User: The target is acyl carrier protein from the Burkholderia cepacia complex.

Target sequence: MQPVTDHEPADQTRTALEGQIITALAGILDCDAETLSPIGRFDELGLDSLTSFRFAARLEEQLGTAIDVEWLYDYPTPGDLAAFLCTQC

Starting nanobody, numbered sequentially along the chain: EVQLVESGGGLVEAGGSLRLSCVASGLTSGIAAMAWFRQVPGQEREFVSHIRVIGGGTYYADSVKGRFTISRDNAKNAMYLQMNELKPDDTAVYYCAAANRFGRDYYNPEVYDFWGQGTQVTVSS

The two are predicted to dock like this:
């Protein structure tokens, strides 16, 4: 609907990335995406070292860009990670 | 339930070396970071070094940089601290610690969920 512009608001891009992150996370945790929050911490939801690699791989496939599992240490919620990914757009 | 057991402490002359080991057992799949802290009686625990389980990133207190090396053997669930060029000021009880959570200030002892019993390191002048 909306034409591509140089001025698309960063918060709309961040919100879209949050949704994609939450979708990937829901798939890994085998839960409904509606139960997940952009302020919920990955580690508190039960993401461990093995499922973190699976999550990063799922998200990488979904976004078409490399996802470094170590980012989970620095960006521990979907909102934090989305904000970071937005700075790399 | 994670249990941490330290070993390798002892008496060493200044300028010498020691290698500390920490073996983790129990429900270890959730560990995000492991660390070494040290404590002199009557003082707070001092951060020495930590390692991220994913990626293996290593971090050191300024007082030990270049002399100490932290490492981990994933297959054995073991963490090591190679301590070189030891000084009398390095004398302390050394503790192994583990944290289950990502995105924590791993320099802060309060973020660690599990602790070992400690191993004494004594550096004589």
């Amino acid at each position: 609907m909306q034409p591509v512009t140089d001025h698309e608001p960063a918060d709309q891009t961040r919100t879209a990335l949050e949704g994609q992150i939450i979708t990937a996370l829901a798939g890994i945790l085998d839960c409904d995406a509606e139960t997940l929050s952009p302020i919920g911490r990955f580690d508190e939801l039960g993401l461990d070292s093995l499922t973190s690699f699976r999550f990063a791989a799922r998200l990488e496939e979904q976004l078409g860009t490399a996802i470094d599992v170590e980012w989970l240490y620095d960006y521990p919620t979907p909102g934090d990670l989305a904000a970071f990914l937005c700075t790399q757009c | 339930e994670v249990q941490l057991v330290e070993s390798g402490g002892g008496l060493v002359e200044a300028g010498g070396s020691l290698r500390l080991s920490c073996v983790a057992s129990g429900l270890t799949s959730g560990i995000a970071a492991m660390a070494w802290f040290r404590q002199v009686p009557g003082q707070e625990r001092e951060f020495v070094s930590h390692i991220r389980v994913i990626g293996g990133g290593t971090y050191y207190a300024d007082s030990v940089k270049g002399r100490f090396t932290i490492s981990r053997d994933n297959a054995k669930n073991a963490m090591y601290l190679q301590m070189n060029e030891l000084k009398p000021d390095d004398t302390a009880v050394y503790y192994c610690a583990a944290a289950n959570r990502f995105g924590r200030d791993y320099y802060n002892p309060e973020v660690y969920d599990f602790w070992g019993q400690g191993t004494q390191v004594t550096v004589s002048s």

All structures here are computer models, and the effects on binding are predicted from them rather than measured.

What does R52D do to the nanobody?

Model: Computed binding goes down sharply. In CDR2, R52 forms salt bridges with the target's E70 and D74 and rests against its Y73. Aspartate would put a negative charge beside those two acids, which probably explains why the design has no reliable binding pose. The starting nanobody remains the current lead.

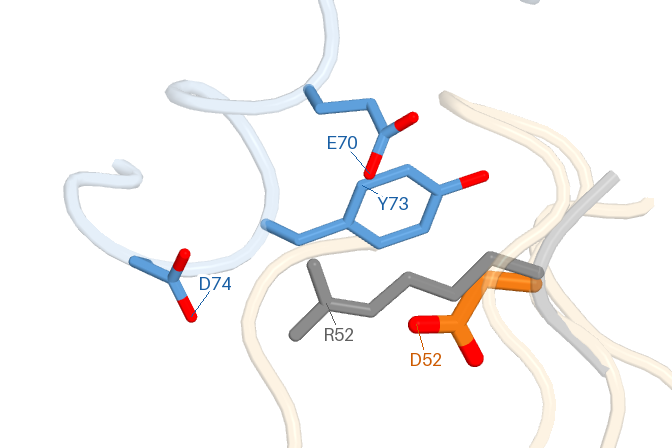
R52D overlaid on the earlier pose, with the old side chain gray, the new one orange and target residues E70, Y73 and D74 blue. Only one of the repeated predictions is pictured each time, with dashes for its possible hydrogen bonds; the text follows the consensus of the predictions, so the two can differ.

User: What about G57S, in the same loop?

Model: This design is a better predicted binder. Glycine makes no lasting contact, whereas serine hydrogen-bonds to the target's E70 through both backbone and side chain, a hydroxyl being a natural partner for a carboxylate. Elsewhere, the binder's A32 and I54 gain packing against target Y73 and S52 respectively, while its R101 leaves target D43. G57S is carried forward.

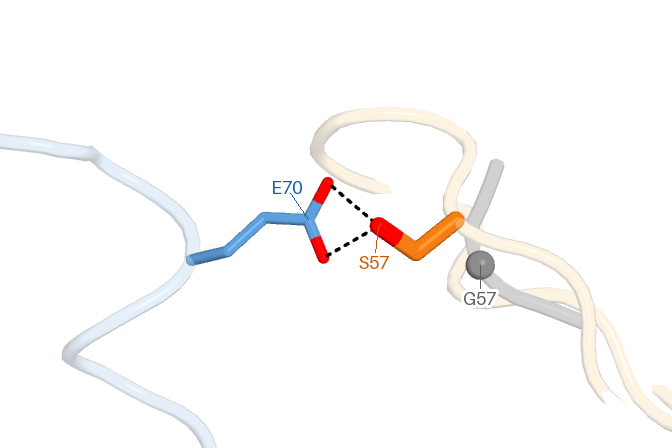
G57S beside target residue E70.

User: How does F102Y compare with the current lead?

Model: It is predicted to weaken binding greatly. F102, in CDR3, nestles among the target's F42, D43, L72 and Y73, its backbone hydrogen-bonding to R41 and D43. Tyrosine keeps the packing and adds a hydrogen bond to target S52, but loses the backbone bond to D43. Accommodating the hydroxyl may displace the loop.

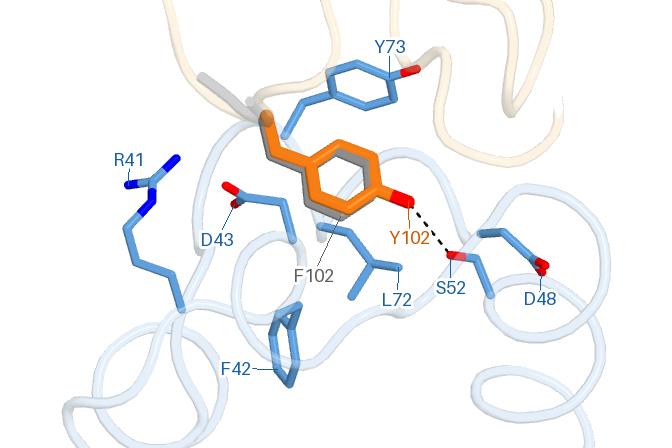
F102Y among target residues R41, F42, D43, D48, S52, L72 and Y73.

User: And S57P?

Model: The modelled interface deteriorates severely, with no dependable pose. Proline has neither a backbone NH nor a hydroxyl, so it cannot donate the hydrogen bonds that serine makes to target E70. Its ring may also distort CDR2.

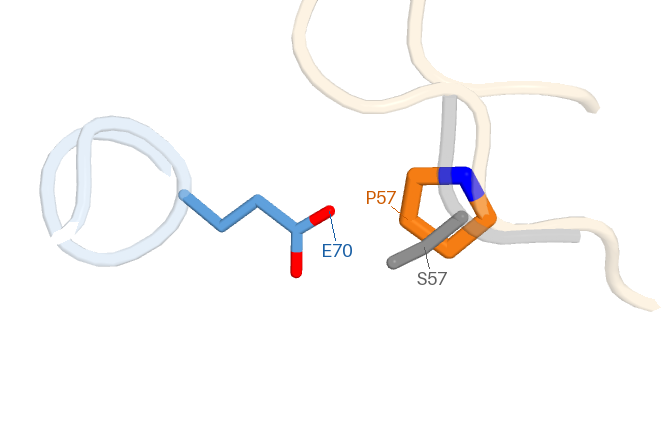
S57P beside target residue E70.

User: What happens with S29G in CDR1?

Model: Computed binding is essentially unchanged. Serine only grazes the target's D48 and S49, and glycine makes no persistent contact, so there seems little to lose. The current lead keeps S29.

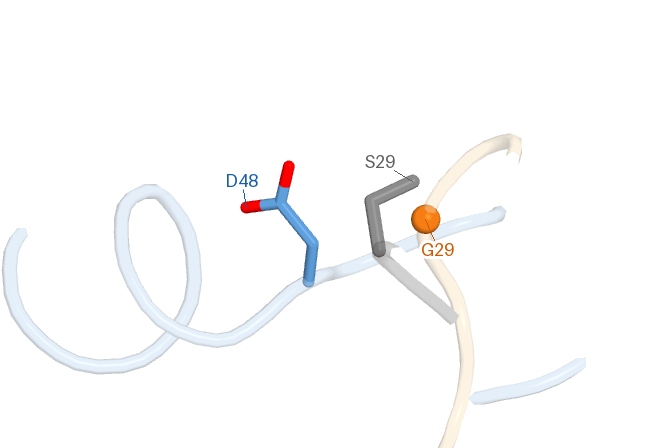
S29G near target residue D48.

User: How does Y106S fare?

Model: It is a far poorer predicted binder. Y106, in CDR3, lies against the target's Y73, and with serine no convincing pose emerges. The small polar side chain presumably cannot replace that contact between aromatic residues.

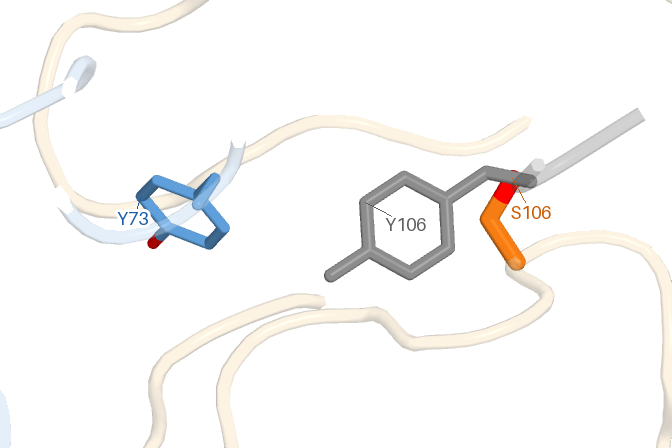
Y106S beside target residue Y73.

User: What does R52M do?

Model: Computed binding drops steeply, and the pose becomes uncertain. Methionine is long and flexible like arginine, but cannot form salt bridges with target E70 and D74. This suggests that losing the positive charge is costly even without adding a negative one.

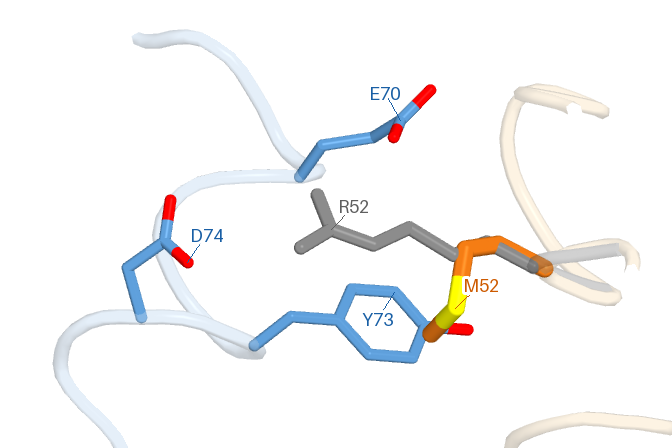
R52M overlaid on the earlier pose, with target residues E70, Y73 and D74.

User: And R52F?

Model: This mutation is also predicted to weaken binding greatly, leaving no trustworthy pose. A phenyl ring could in principle lean on target Y73, but it offers no charge to E70 or D74, a shortcoming it shares with methionine.

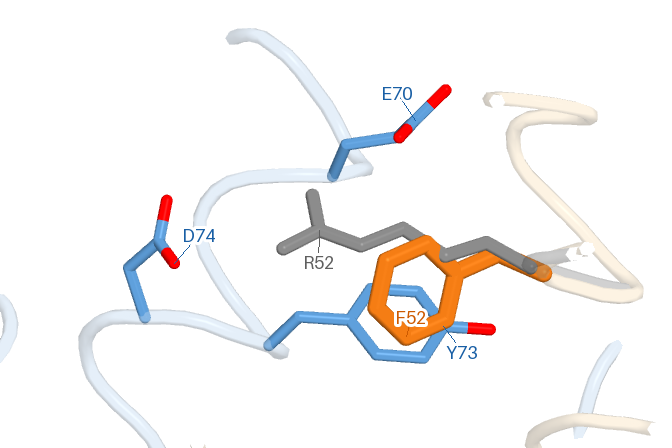
R52F overlaid on the earlier pose, with target residues E70, Y73 and D74.

User: What about R104Y in CDR3?

Model: The modelled interface deteriorates. R104 lies against the target's D74 and forms a salt bridge with it, while tyrosine touches target P76 instead. The binder also loses the S57 backbone bond to target E70 and some packing by its I54 and F102. The new contact apparently cannot make up for the charge pair.

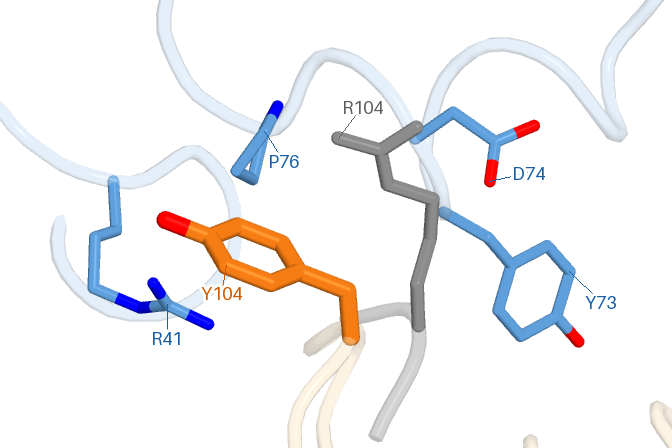
R104Y with target residues R41, Y73, D74 and P76.

User: How does S57R turn out?

Model: It is a much poorer predicted binder. Arginine makes a salt bridge with target E70, but serine's backbone and side-chain hydrogen bonds disappear. A close fit to the glutamate seems to matter more here than an opposite charge.

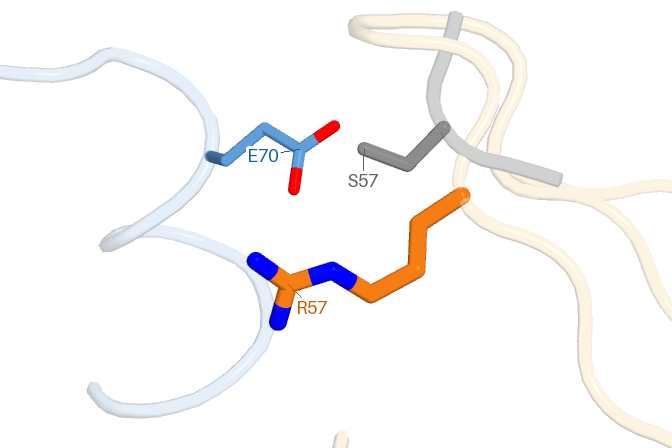
S57R beside target residue E70.

User: What is the effect of F102W?

Model: Computed binding goes down. Tryptophan retains phenylalanine's contacts and also reaches target L47, while the binder's I54 loses touch with target S52. The contacts do not clearly explain the result, though the larger ring may crowd the site.

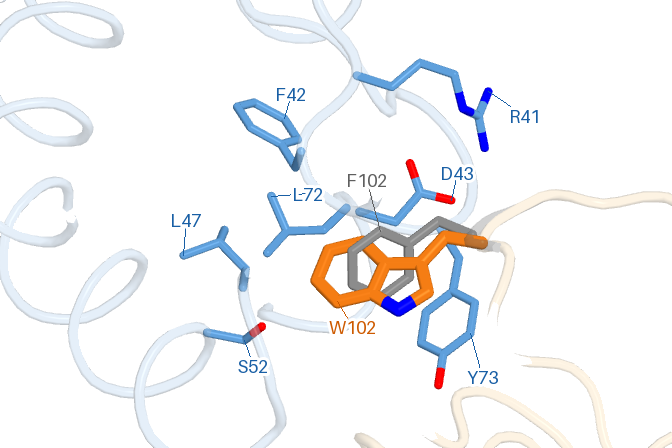
F102W among target residues R41, F42, D43, L47, S52, L72 and Y73.

User: And S57H?

Model: The modelled interface deteriorates sharply. Histidine still hydrogen-bonds to target E70, but the backbone bond is gone. The binder's R52 also loses its salt bridge to E70, and its A32 and V53 lose contacts with target Y73. Despite some added CDR3 packing, the bulkier residue appears to unsettle CDR2.

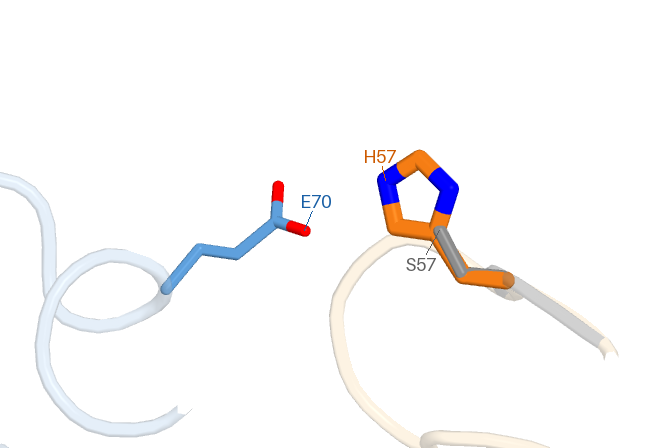
S57H beside target residue E70, with the old binder overlaid on the new pose.

User: What does I54Y do in CDR2?

Model: It is predicted to weaken binding. I54 sits against the target's S49, S52, F53, V69 and Y73. Tyrosine trades F53 for target D48 and hydrogen-bonds to the S49 backbone, and the binder's S29 and G56 gain backbone bonds too. These gains leave the outcome hard to explain, but the partly hydrophobic patch may prefer an aliphatic side chain.

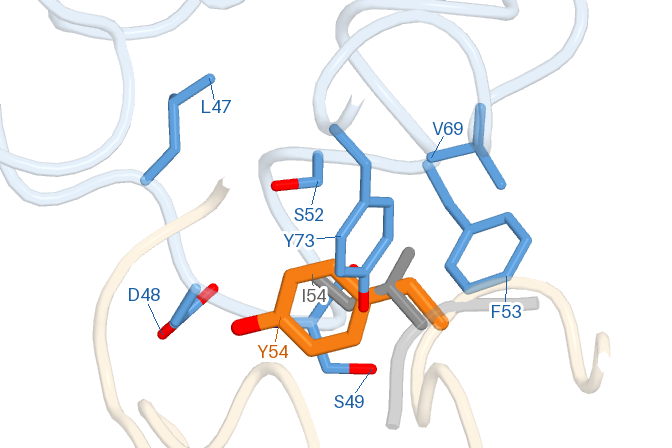
I54Y among target residues L47, D48, S49, S52, F53, V69 and Y73.

User: How about R101N in CDR3?

Model: This design is a poorer predicted binder. Asparagine removes a positive charge near the target's R41 and contacts its D43. However, the binder's R104 now approaches R41 while pairing with D43, and its A32, I54 and S57 each lose a contact. The rearrangement may outweigh any relief from repulsion.

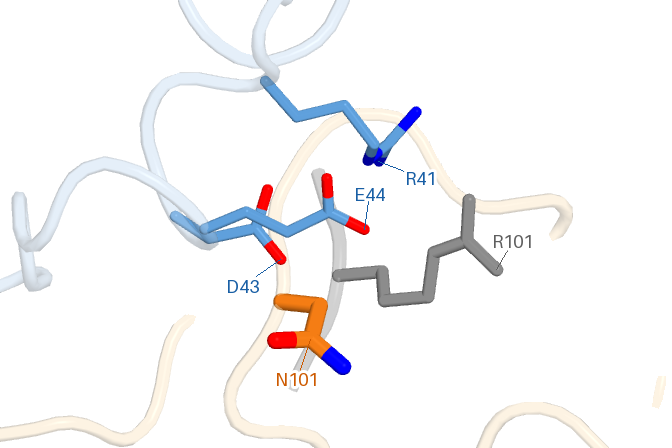
R101N with target residues R41, D43 and E44.

User: What happens with F102N?

Model: Computed binding falls a long way, and no reliable pose is found. Small, polar asparagine probably cannot fill the space that phenylalanine occupies among the target's F42, L72 and Y73.

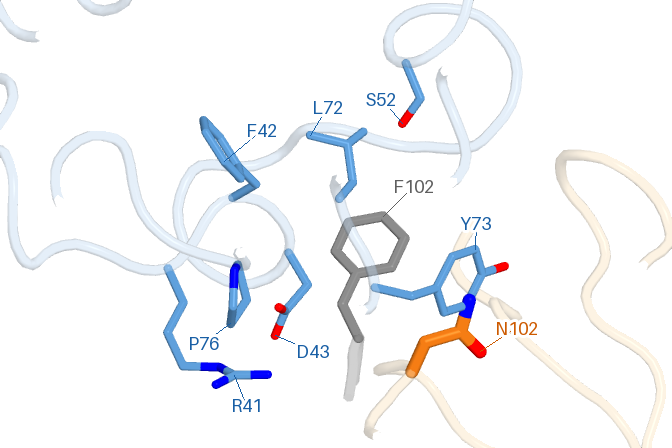
F102N overlaid on the earlier pose, with target residues including F42, L72 and Y73.

User: And R104F?

Model: Predicted binding weakens. Phenylalanine gives up the salt bridge to target D74 and finds no stable partner. As with tyrosine here, the binder's S57 loses its backbone bond to target E70, so arginine may help hold the wider interface in place.

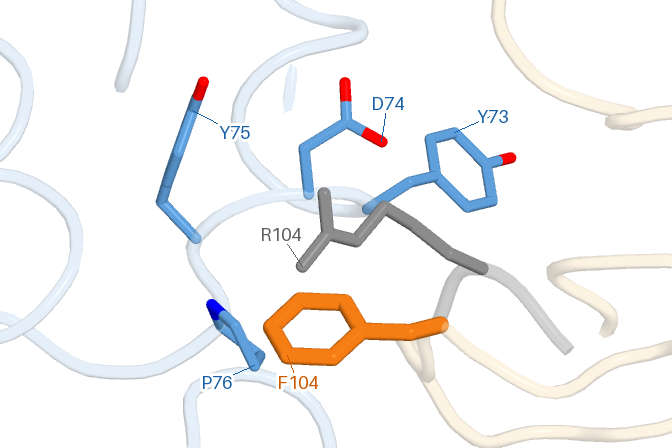
R104F with target residues Y73, D74, Y75 and P76.

User: What does G103L do next door?

Model: The modelled interface improves. G103 makes a backbone-to-backbone hydrogen bond with target Y73, and with leucine that bond passes to the binder's R104. Leucine itself only brushes the target's R41 and Y73, so the benefit may come from reshaping or stiffening CDR3. G103L joins G57S in the current lead.

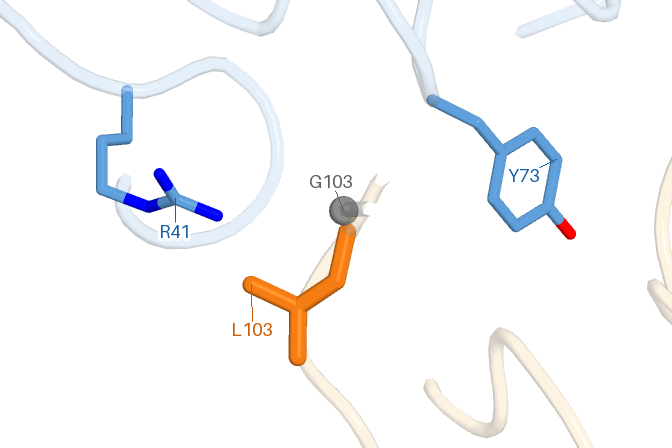
G103L with target residues R41 and Y73.

User: How does A32Y in CDR1 fare?

Model: Computed binding goes up. Tyrosine preserves alanine's packing and backbone bond with target Y73, and extends to lie against the target's D43 and hydrogen-bond to its L47 backbone. The binder's R101 gains packing with target R41, while its I54 leaves target F53. The ring plausibly fills space that alanine leaves empty. A32Y is carried forward.

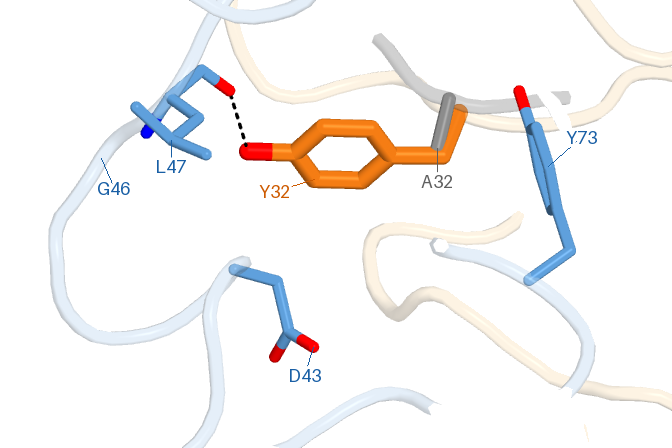
A32Y with target residues D43, G46, L47 and Y73.

User: What about I54P?

Model: It is a far poorer predicted binder. Proline keeps contact with the target's S49 and Y73 and picks up F53, but loses S52 and V69. The binder's S29 gains contacts with target D48 and S49, yet proline's short reach and constrained backbone probably cost more.

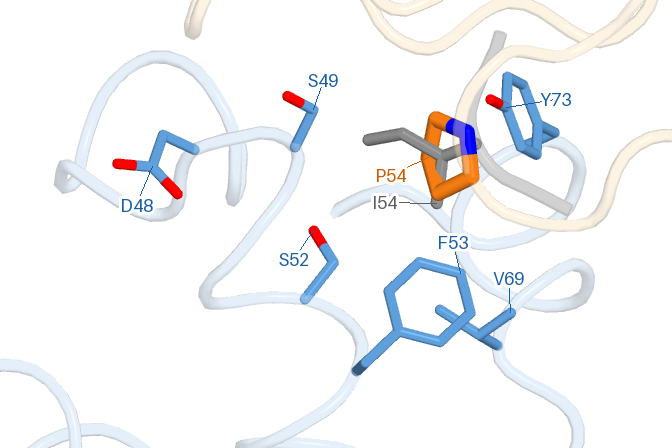
I54P among target residues D48, S49, S52, F53, V69 and Y73.

User: Which design is best overall?

Model: G57S/G103L/A32Y is a far better predicted binder than the starting nanobody, and its interface is modelled with confidence.

Its sequence: EVQLVESGGGLVEAGGSLRLSCVASGLTSGIYAMAWFRQVPGQEREFVSHIRVIGGSTYYADSVKGRFTISRDNAKNAMYLQMNELKPDDTAVYYCAAANRFLRDYYNPEVYDFWGQGTQVTVSS

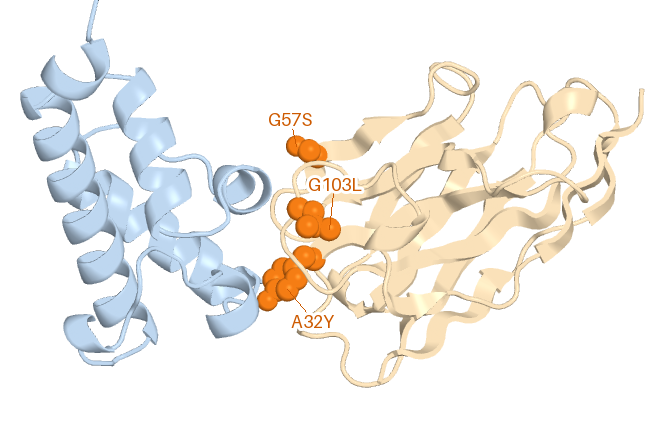
The final complex, with the target pale blue, the binder pale orange and the mutated side chains as orange spheres.

User: What does this target want from a binder?

Model: The predictions favor surrounding the target's Y73, with packing from the binder's Y32, R52, I54, F102 and Y106 and backbone hydrogen bonds from all three CDRs. The nearby target acids E70 and D74 are best served by arginine at binder position 52 and a small hydrogen-bonding serine at 57.

Elsewhere on the binder, they favor phenylalanine at 102, isoleucine at 54, tyrosine at 32 and 106, leucine over glycine at 103, and keeping the arginines at 101 and 104. They argue against removing the charge at 52, putting proline at 54 or 57, enlarging 54, 57 or 102, and replacing the rings at 102 or 106 with small polar groups. Added contacts alone do not ensure better predicted binding, especially when existing backbone hydrogen bonds are lost in exchange.